# Side-chain changes in a minibinder against RCG24640, isoform CRA_c

The binder covered a surface of RCG24640, isoform CRA_c, formed by β-strands and their adjoining loops. The strands presented aliphatic side chains among polar and acidic ones, while the loops supplied a phenylalanine, further nonpolar groups, and several arginines and lysines.

Target sequence: MVKLTAELIEQAAQYTNAVRDRELDLRGYKIPVIENLGATLDQFDAIDFSDNEIRKLDGFPLLRRLKTLLVNNNRICRIGEGLDQALPCLTELILTNNSLVELGDLDPLASLKSLTYLSILRNPVTNKKHYRLYVIYKVPQVRVLDFQKVKLKVSIAHCCEASQSWPLLSLPGFLKLAY

Starting binder, 69 residues: QERLAQENLRHALGQPIGTDASDEEKQENARIAMRHLLIYVPGYDFDGVVADLAPPYQQIYRDVKREFQ

This is the structural model for those sequences.
């Protein structure tokens, strides 16, 4: 188990990636907690936390520049409520192979207004009834979910079936929220 | 790892759930996944994995790879 310190951040690989974004590579350090990211001085477009032991997607300072967060192969079971305040420009969040279980665990993602690309593959929550439709309705700004483009026109049958699982949600109400 | 990269590509091709996805939709999803993998998994050799895919997906890979040249 390795504490995420300013020294570790300075020693980790930092480079310009294939799309000319500045990337901080924090993969495979056995980090248990996100902290001390003020030491990045908000100089990165992307941070890769893959292959660590993180349990909560939380602990971020204000990082105005950060657009991409890769958190594959961790143990995330909770997403922090104030994530939008810390990461106002977050566009891509990849949570593949984590421990999110309940549909409600995804609710904090709704506030991430710039979030466009989202993956929750290999989380227990993906096995819940109407998982994909729930995320599309809850996080309507997402255009690509689990590496599959989101269709804005959902069939009438799918909308009716899904709404029966969610109290008081109706198709007219959904359309009002979309406009 | 390599296994995660292959699983992400398989998902993008619509195999697990997208049984009613059109060929155009599957190709767009593959482009999205291939682009992601080429940006964030640069040390993995995708040429071998892509060679086993149908010709339209091989062309998509070449097109996406060209974006980074």
């Amino acid at each position: 188990m390795v504490k995420l310190t300013a020294e570790l951040i300075e020693q980790a690989a930092q480079y310009t990636n294939a799309v000319r974004d500045r990337e901080l590579d924090l993969r495979g350090y056995k980090i248990p907690v996100i902290e001390n990211l003020g030491a990045t001085l908000d100089q990165f477009d992307a941070i890769d936390f893959s292959d660590n032991e993180i349990r909560k997607l939380d602990g971020f300072p204000l990082l105005r520049r950060l657009k991409t967060l890769l958190v594959n192969n961790n143990r995330i079971c909770r997403i922090g409520e104030g994530l939008d305040q810390a990461l106002p420009c977050l566009t891509e969040l990849i949570l593949t192979n984590n421990s999110l279980v309940e549909l409600g665990d995804l609710d904090p993602l709704a506030s991430l207004k710039s979030l466009t690309y989202l993956s929750i593959l290999r989380n227990p929550v993906t096995n819940k009834k109407h998982y994909r439709l729930y995320v599309i309705y809850k996080v309507p700004q997402v255009r690509v979910l689990d590496f599959q483009k989101v269709k804005l026109k959902v069939s009438i049958a799918h909308c009716c079936e899904a709404s029966q699982s969610w109290p008081l949600l109706s198709l007219p109400g959904f359309l009002k929220l979309a406009y | 790892q390599e296994r995660l990269a292959q699983e992400n590509l398989r998902h993008a091709l619509g195999q697990p759930i997208g049984t009613d996805a059109s060929d155009e939709e599957k190709q767009e999803n593959a482009r999205i996944a291939m682009r992601h993998l080429l940006i964030y998994v640069p040390g993995y050799d995708f040429d071998g994995v892509v060679a086993d895919l149908a010709p339209p997906y091989q062309q998509i890979y070449r097109d996406v790879k060209r974006e980074f040249q």

All structures were computed, and every outcome reflects a prediction about the interface rather than a measured affinity.

In the starting model, binder helix 1 lay along the target loops bearing T96, L121 and R122. Helix 2 ran from target K149 and K151, past F147, to the strand residues T68, L70, E92 and I94. Each candidate was made from, and compared with, the best design at that point, termed the template.

## H11Y

Replacing H11 in helix 1 with tyrosine left predicted affinity about the same, and the template was kept. Both rings rested against target L121. A backbone hydrogen bond to target Q148 gave way to contact with D146, apparently an even exchange.

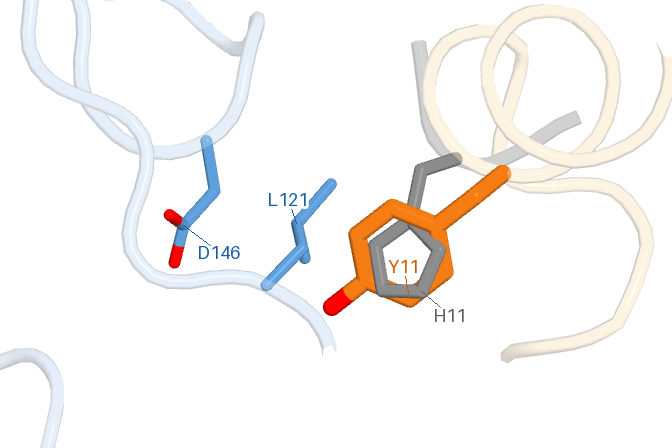
H11Y near target L121 and D146, with the old side chain in gray, the new one in orange and target residues in blue. Throughout, dashed lines are the polar contacts of just the one model drawn; the description keeps to bonds found in a majority of the models.

## Y40N

The helix 2 change Y40N was computed to be strongly unfavorable and was dropped. Tyrosine had lain across target E23, T68 and L70 and hydrogen-bonded to T68, whereas the asparagine candidate could not be placed reliably. A short, polar amide probably could not cover this strand surface as an aromatic ring did.

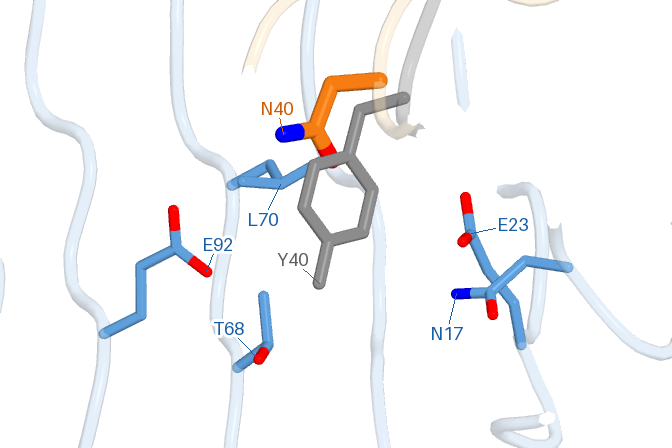
Y40N with target N17, E23, T68, L70 and E92.

## E28D

Shortening E28 in helix 2 to aspartate was computed to be neutral, so glutamate stayed. Aspartate preserved the contact with target K149 and added a salt bridge to it. Exposed ion pairs often gain little over hydration of the separate charges, which may explain the result.

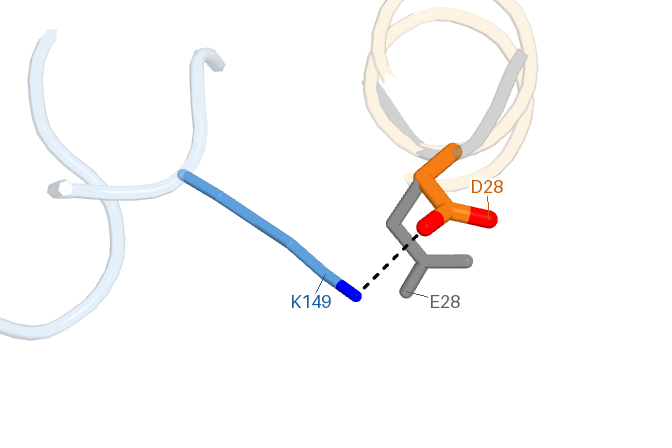
E28D beside target K149.

## I39T

Predicted affinity decreased when I39 in helix 2 became threonine, and the change was set aside. Both residues touched target V19, so the contacts alone did not explain the decrease. The shorter threonine may have covered the valine less fully.

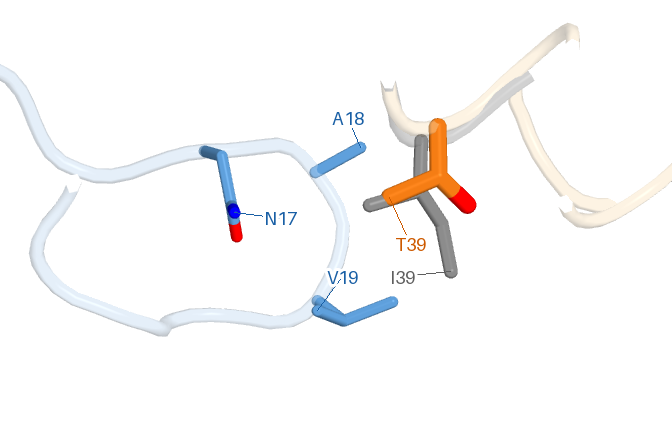
I39T with target N17, A18 and V19.

## L4E and E25P

Together, L4E in helix 1 and E25P in helix 2 were computed to be unfavorable, and neither was retained. Leucine had rested against target N72 and T96, while its glutamate replacement found no lasting partner. At binder position 25, proline only grazed target K151, with which glutamate had formed a salt bridge. Lost packing, lost charge pairing or proline's backbone constraints could each have contributed.

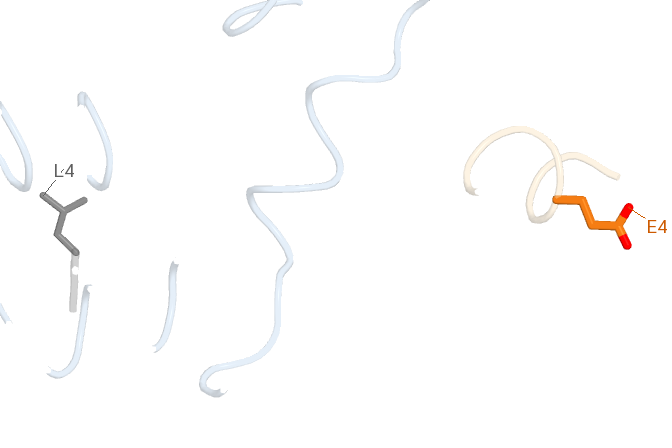
L4E, with the old binder laid onto the new pose and no target residue near enough to be drawn.

## V41N

With V41N, in the loop after helix 2, predicted affinity increased, and this candidate became the template. Valine had made no persistent target contact, but asparagine hydrogen-bonded to target R27, whose guanidinium group suits an amide oxygen. Elsewhere, binder L4 gained contact with target N73, and binder N8 met target T96 and hydrogen-bonded to R122. The benefit may therefore have included a small resettling of helix 1.

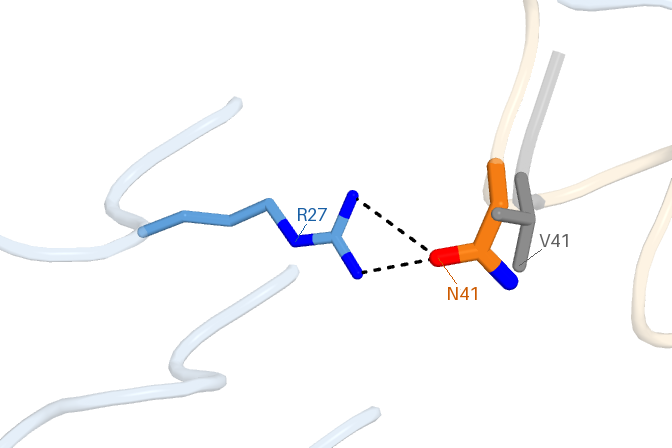
V41N beside target R27.

## H36V

Substituting valine for H36 in helix 2 sharply decreased predicted affinity, and histidine was retained. Its ring had hydrogen-bonded to target E92 while fitting against I94 and F147. With valine, no dependable binding arrangement emerged. This site probably suited a residue offering both a polar group and a flat packing face, neither of which valine has.

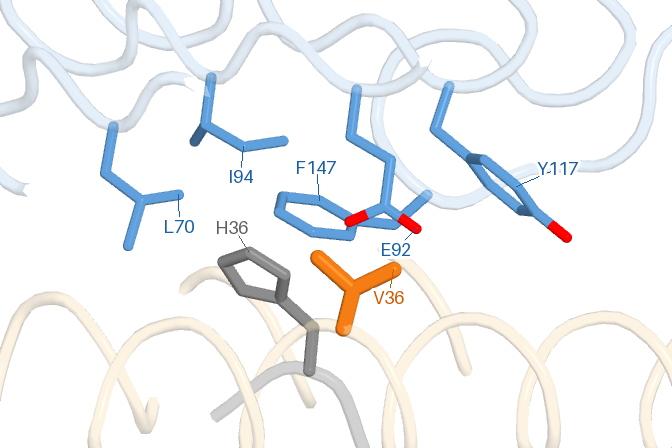
H36V among target L70, E92, I94, Y117 and F147.

## Q15R and Y40R

The candidate carrying Q15R in helix 1 and Y40R in helix 2 was computed to be highly unfavorable and was discarded. Binder Q15 had contacted target L121, whereas R15 merely brushed target Q148. In this template, Y40 covered target T68 and L70, with a hydrogen bond to E92 and a backbone hydrogen bond to R27. Binder R40 still reached target L70 and formed a salt bridge with D48, but brought positive charge close to R27.

Binder L4, N8 and I32 also lost contact with target N73, T96 and F147, respectively. Repulsion and removal of the ring were plausible causes, although the effect of Q15R was not separated.

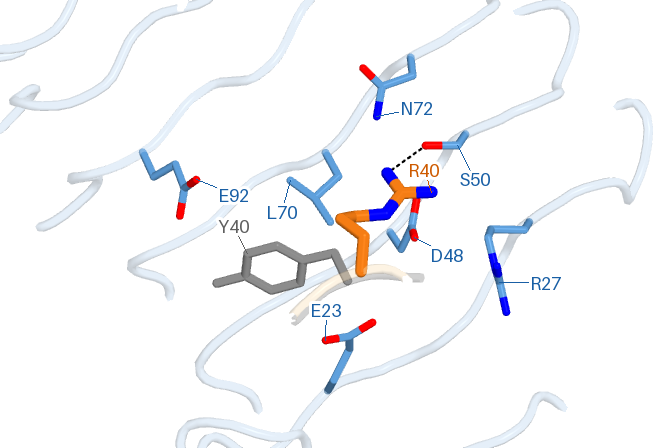
Y40R with nearby target residues, including R27, D48, L70 and E92.

## L37Y

L37Y, in helix 2, was computed to be favorable and joined V41N in the template. Leucine had not engaged the target consistently, while tyrosine reached target F147. The larger aromatic side chain probably helped bury this phenylalanine, already a partner of binder A12 and H36.

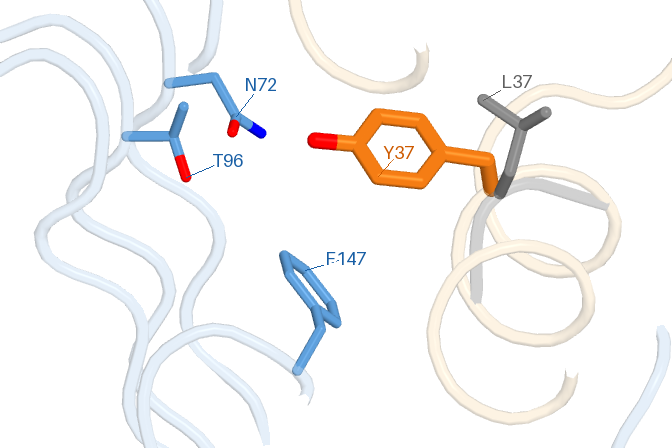
L37Y with target N72, T96 and F147.

## N8M and Q15E

Combining N8M and Q15E in helix 1 decreased predicted affinity, so the template stood. Methionine stayed against target T96 but could not reproduce the asparagine's hydrogen bonds to target N73 and R122. Binder E15 lacked the glutamine's contact with target L121, and binder Q1 parted from target D51. The missing hydrogen bonds offered a reasonable explanation, but neither change was examined alone.

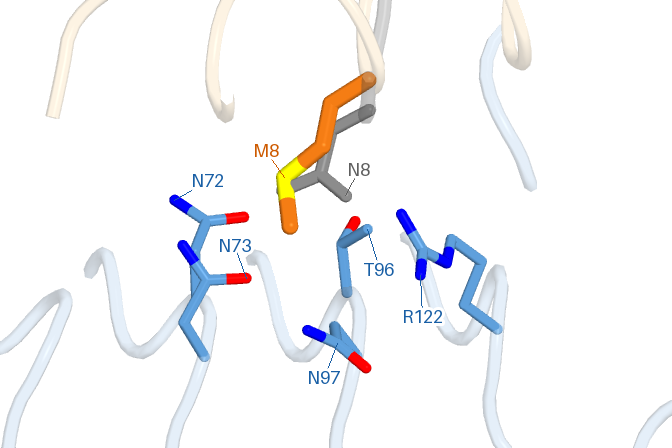
N8M among target N72, N73, T96, N97 and R122.

## A21D

Little happened to predicted affinity with A21D, in the loop between helices 1 and 2, and it was not carried forward. Alanine had been marginally in reach of target K151, and aspartate formed a salt bridge with it. The cost of partly dehydrating the charges may have offset their attraction.

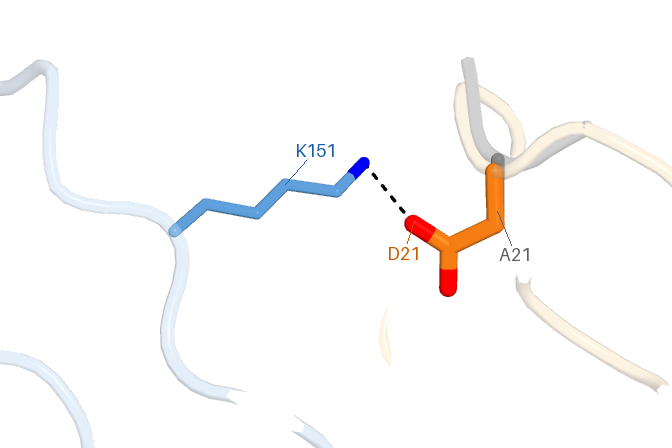
A21D beside target K151.

## Y40F

Removing the hydroxyl from Y40 in helix 2, through Y40F, was computed to be neutral, and the template kept tyrosine. Both rings lay against target T68 and L70, and in this template the tyrosine showed no hydrogen bond to the target. Together with Y40N, this suggested that the ring mattered much more than its hydroxyl.

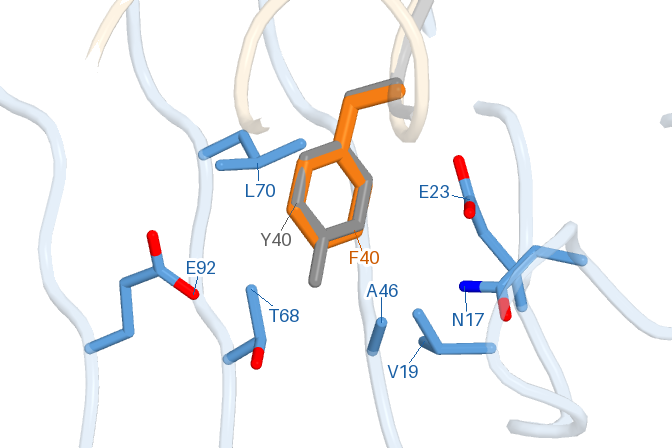
Y40F with surrounding target residues, including E23, T68, L70 and E92.

## Q1G

At the binder's N terminus, Q1G produced no appreciable shift in predicted affinity and was not adopted. Glutamine's packing against target D51 was replaced by a backbone hydrogen bond to the same residue. The two interactions appeared to be of similar value.

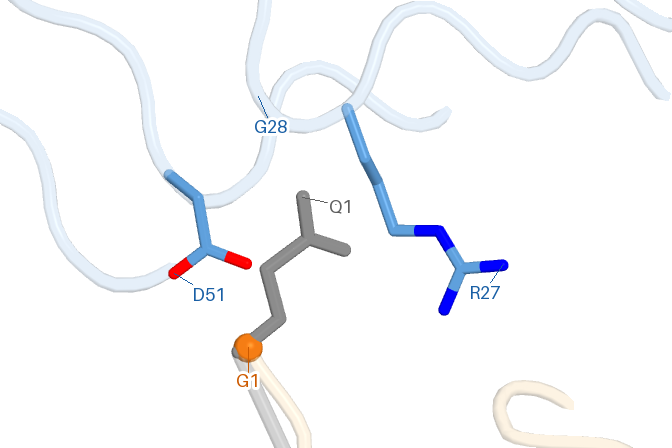
Q1G near target R27, G28 and D51.

## Q1G and P16I

Pairing Q1G with P16I in helix 1 increased predicted affinity, and both changes entered the template. Glycine again made a backbone hydrogen bond to target D51. Proline had formed a backbone hydrogen bond with target Q148, whereas isoleucine settled against both F147 and Q148. The gain came despite lost contacts between binder Q15 and target L121 and between binder I32 and target V144.

Because Q1G alone had been neutral on the same template, P16I was the likely source of the increase, perhaps through additional nonpolar cover for target F147.

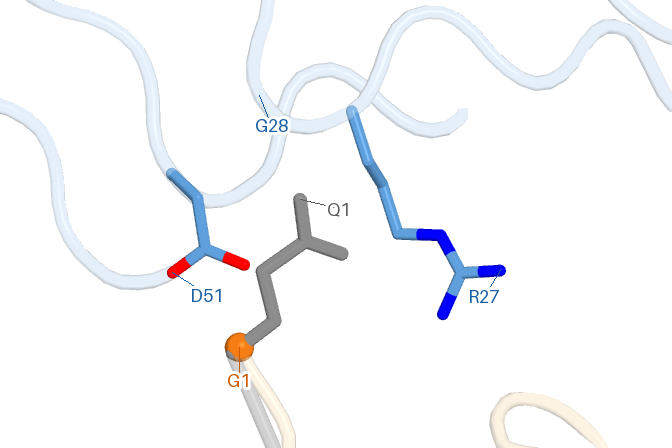
Q1G in the paired candidate, with target R27, G28 and D51.

## A12S and I39E

Predicted affinity was essentially unchanged by A12S in helix 1 combined with I39E in helix 2, and the template remained as it was. Serine maintained the contact with target F147, as glutamate did with target V19. Glutamate's methylene groups may have covered the valine better than threonine could, although compensation between the two changes was not excluded.

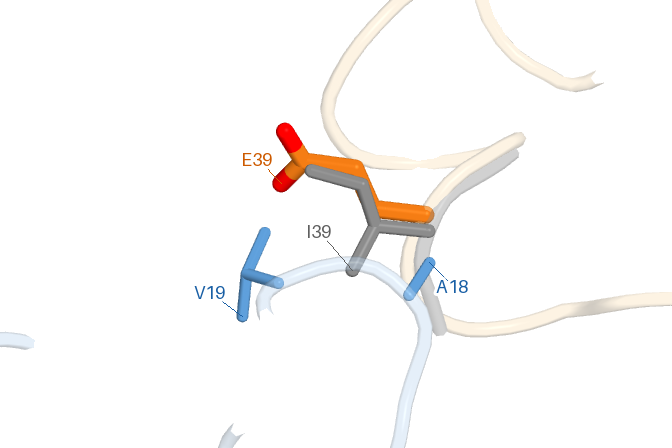
I39E beside target A18 and V19.

## Q1G, P16I, L37Y and V41N combined

The best design of the series carried Q1G, P16I, L37Y and V41N. Its predicted affinity was far higher than that of the starting binder, and its interface was modelled with confidence.

Final binder sequence: GERLAQENLRHALGQIIGTDASDEEKQENARIAMRHYLIYNPGYDFDGVVADLAPPYQQIYRDVKREFQ

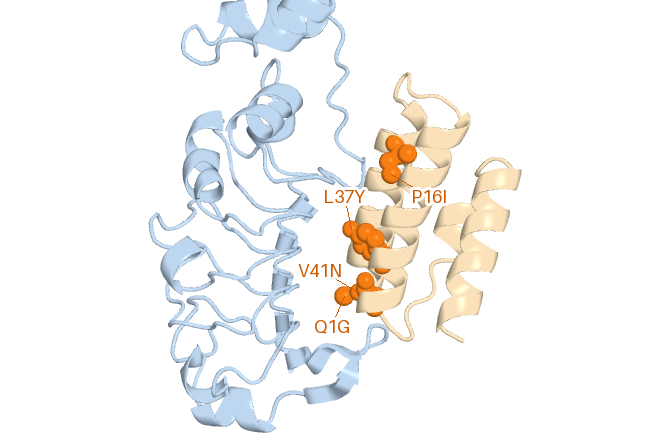
The whole final complex, with the target in pale blue, the binder in pale orange and side chains that differ from the start as orange spheres.

## What the predictions favored

On the target's strands, the predictions favored histidine at binder position 36, bonding to target E92 beside I94 and F147, and an aromatic ring at binder position 40 over target T68 and L70. Tyrosine and phenylalanine served about equally there. The predictions also favored enclosing target F147, with an aromatic residue at binder position 37 and a branched nonpolar one at 16 joining binder A12, I32, A33 and H36.

Around this core, neutral amides fared well. Binder N8 hydrogen-bonded to target N73 and R122, and asparagine was preferred to valine at binder position 41. In the final model, however, target R27 bonded to binder Y44 instead, so the benefit of N41 may have been partly indirect. Binder positions 1, 11, 21 and 28 tolerated the changes tried, and new salt bridges to target K149 or K151 brought no clear predicted gain.

The predictions argued most directly against valine at binder position 36 and asparagine at 40, and less strongly against threonine at 39. On the evidence of paired changes only, they also disfavored placing positive charge near target R27, removing the hydrogen bonds of binder N8, and giving up the contacts of binder L4 and E25.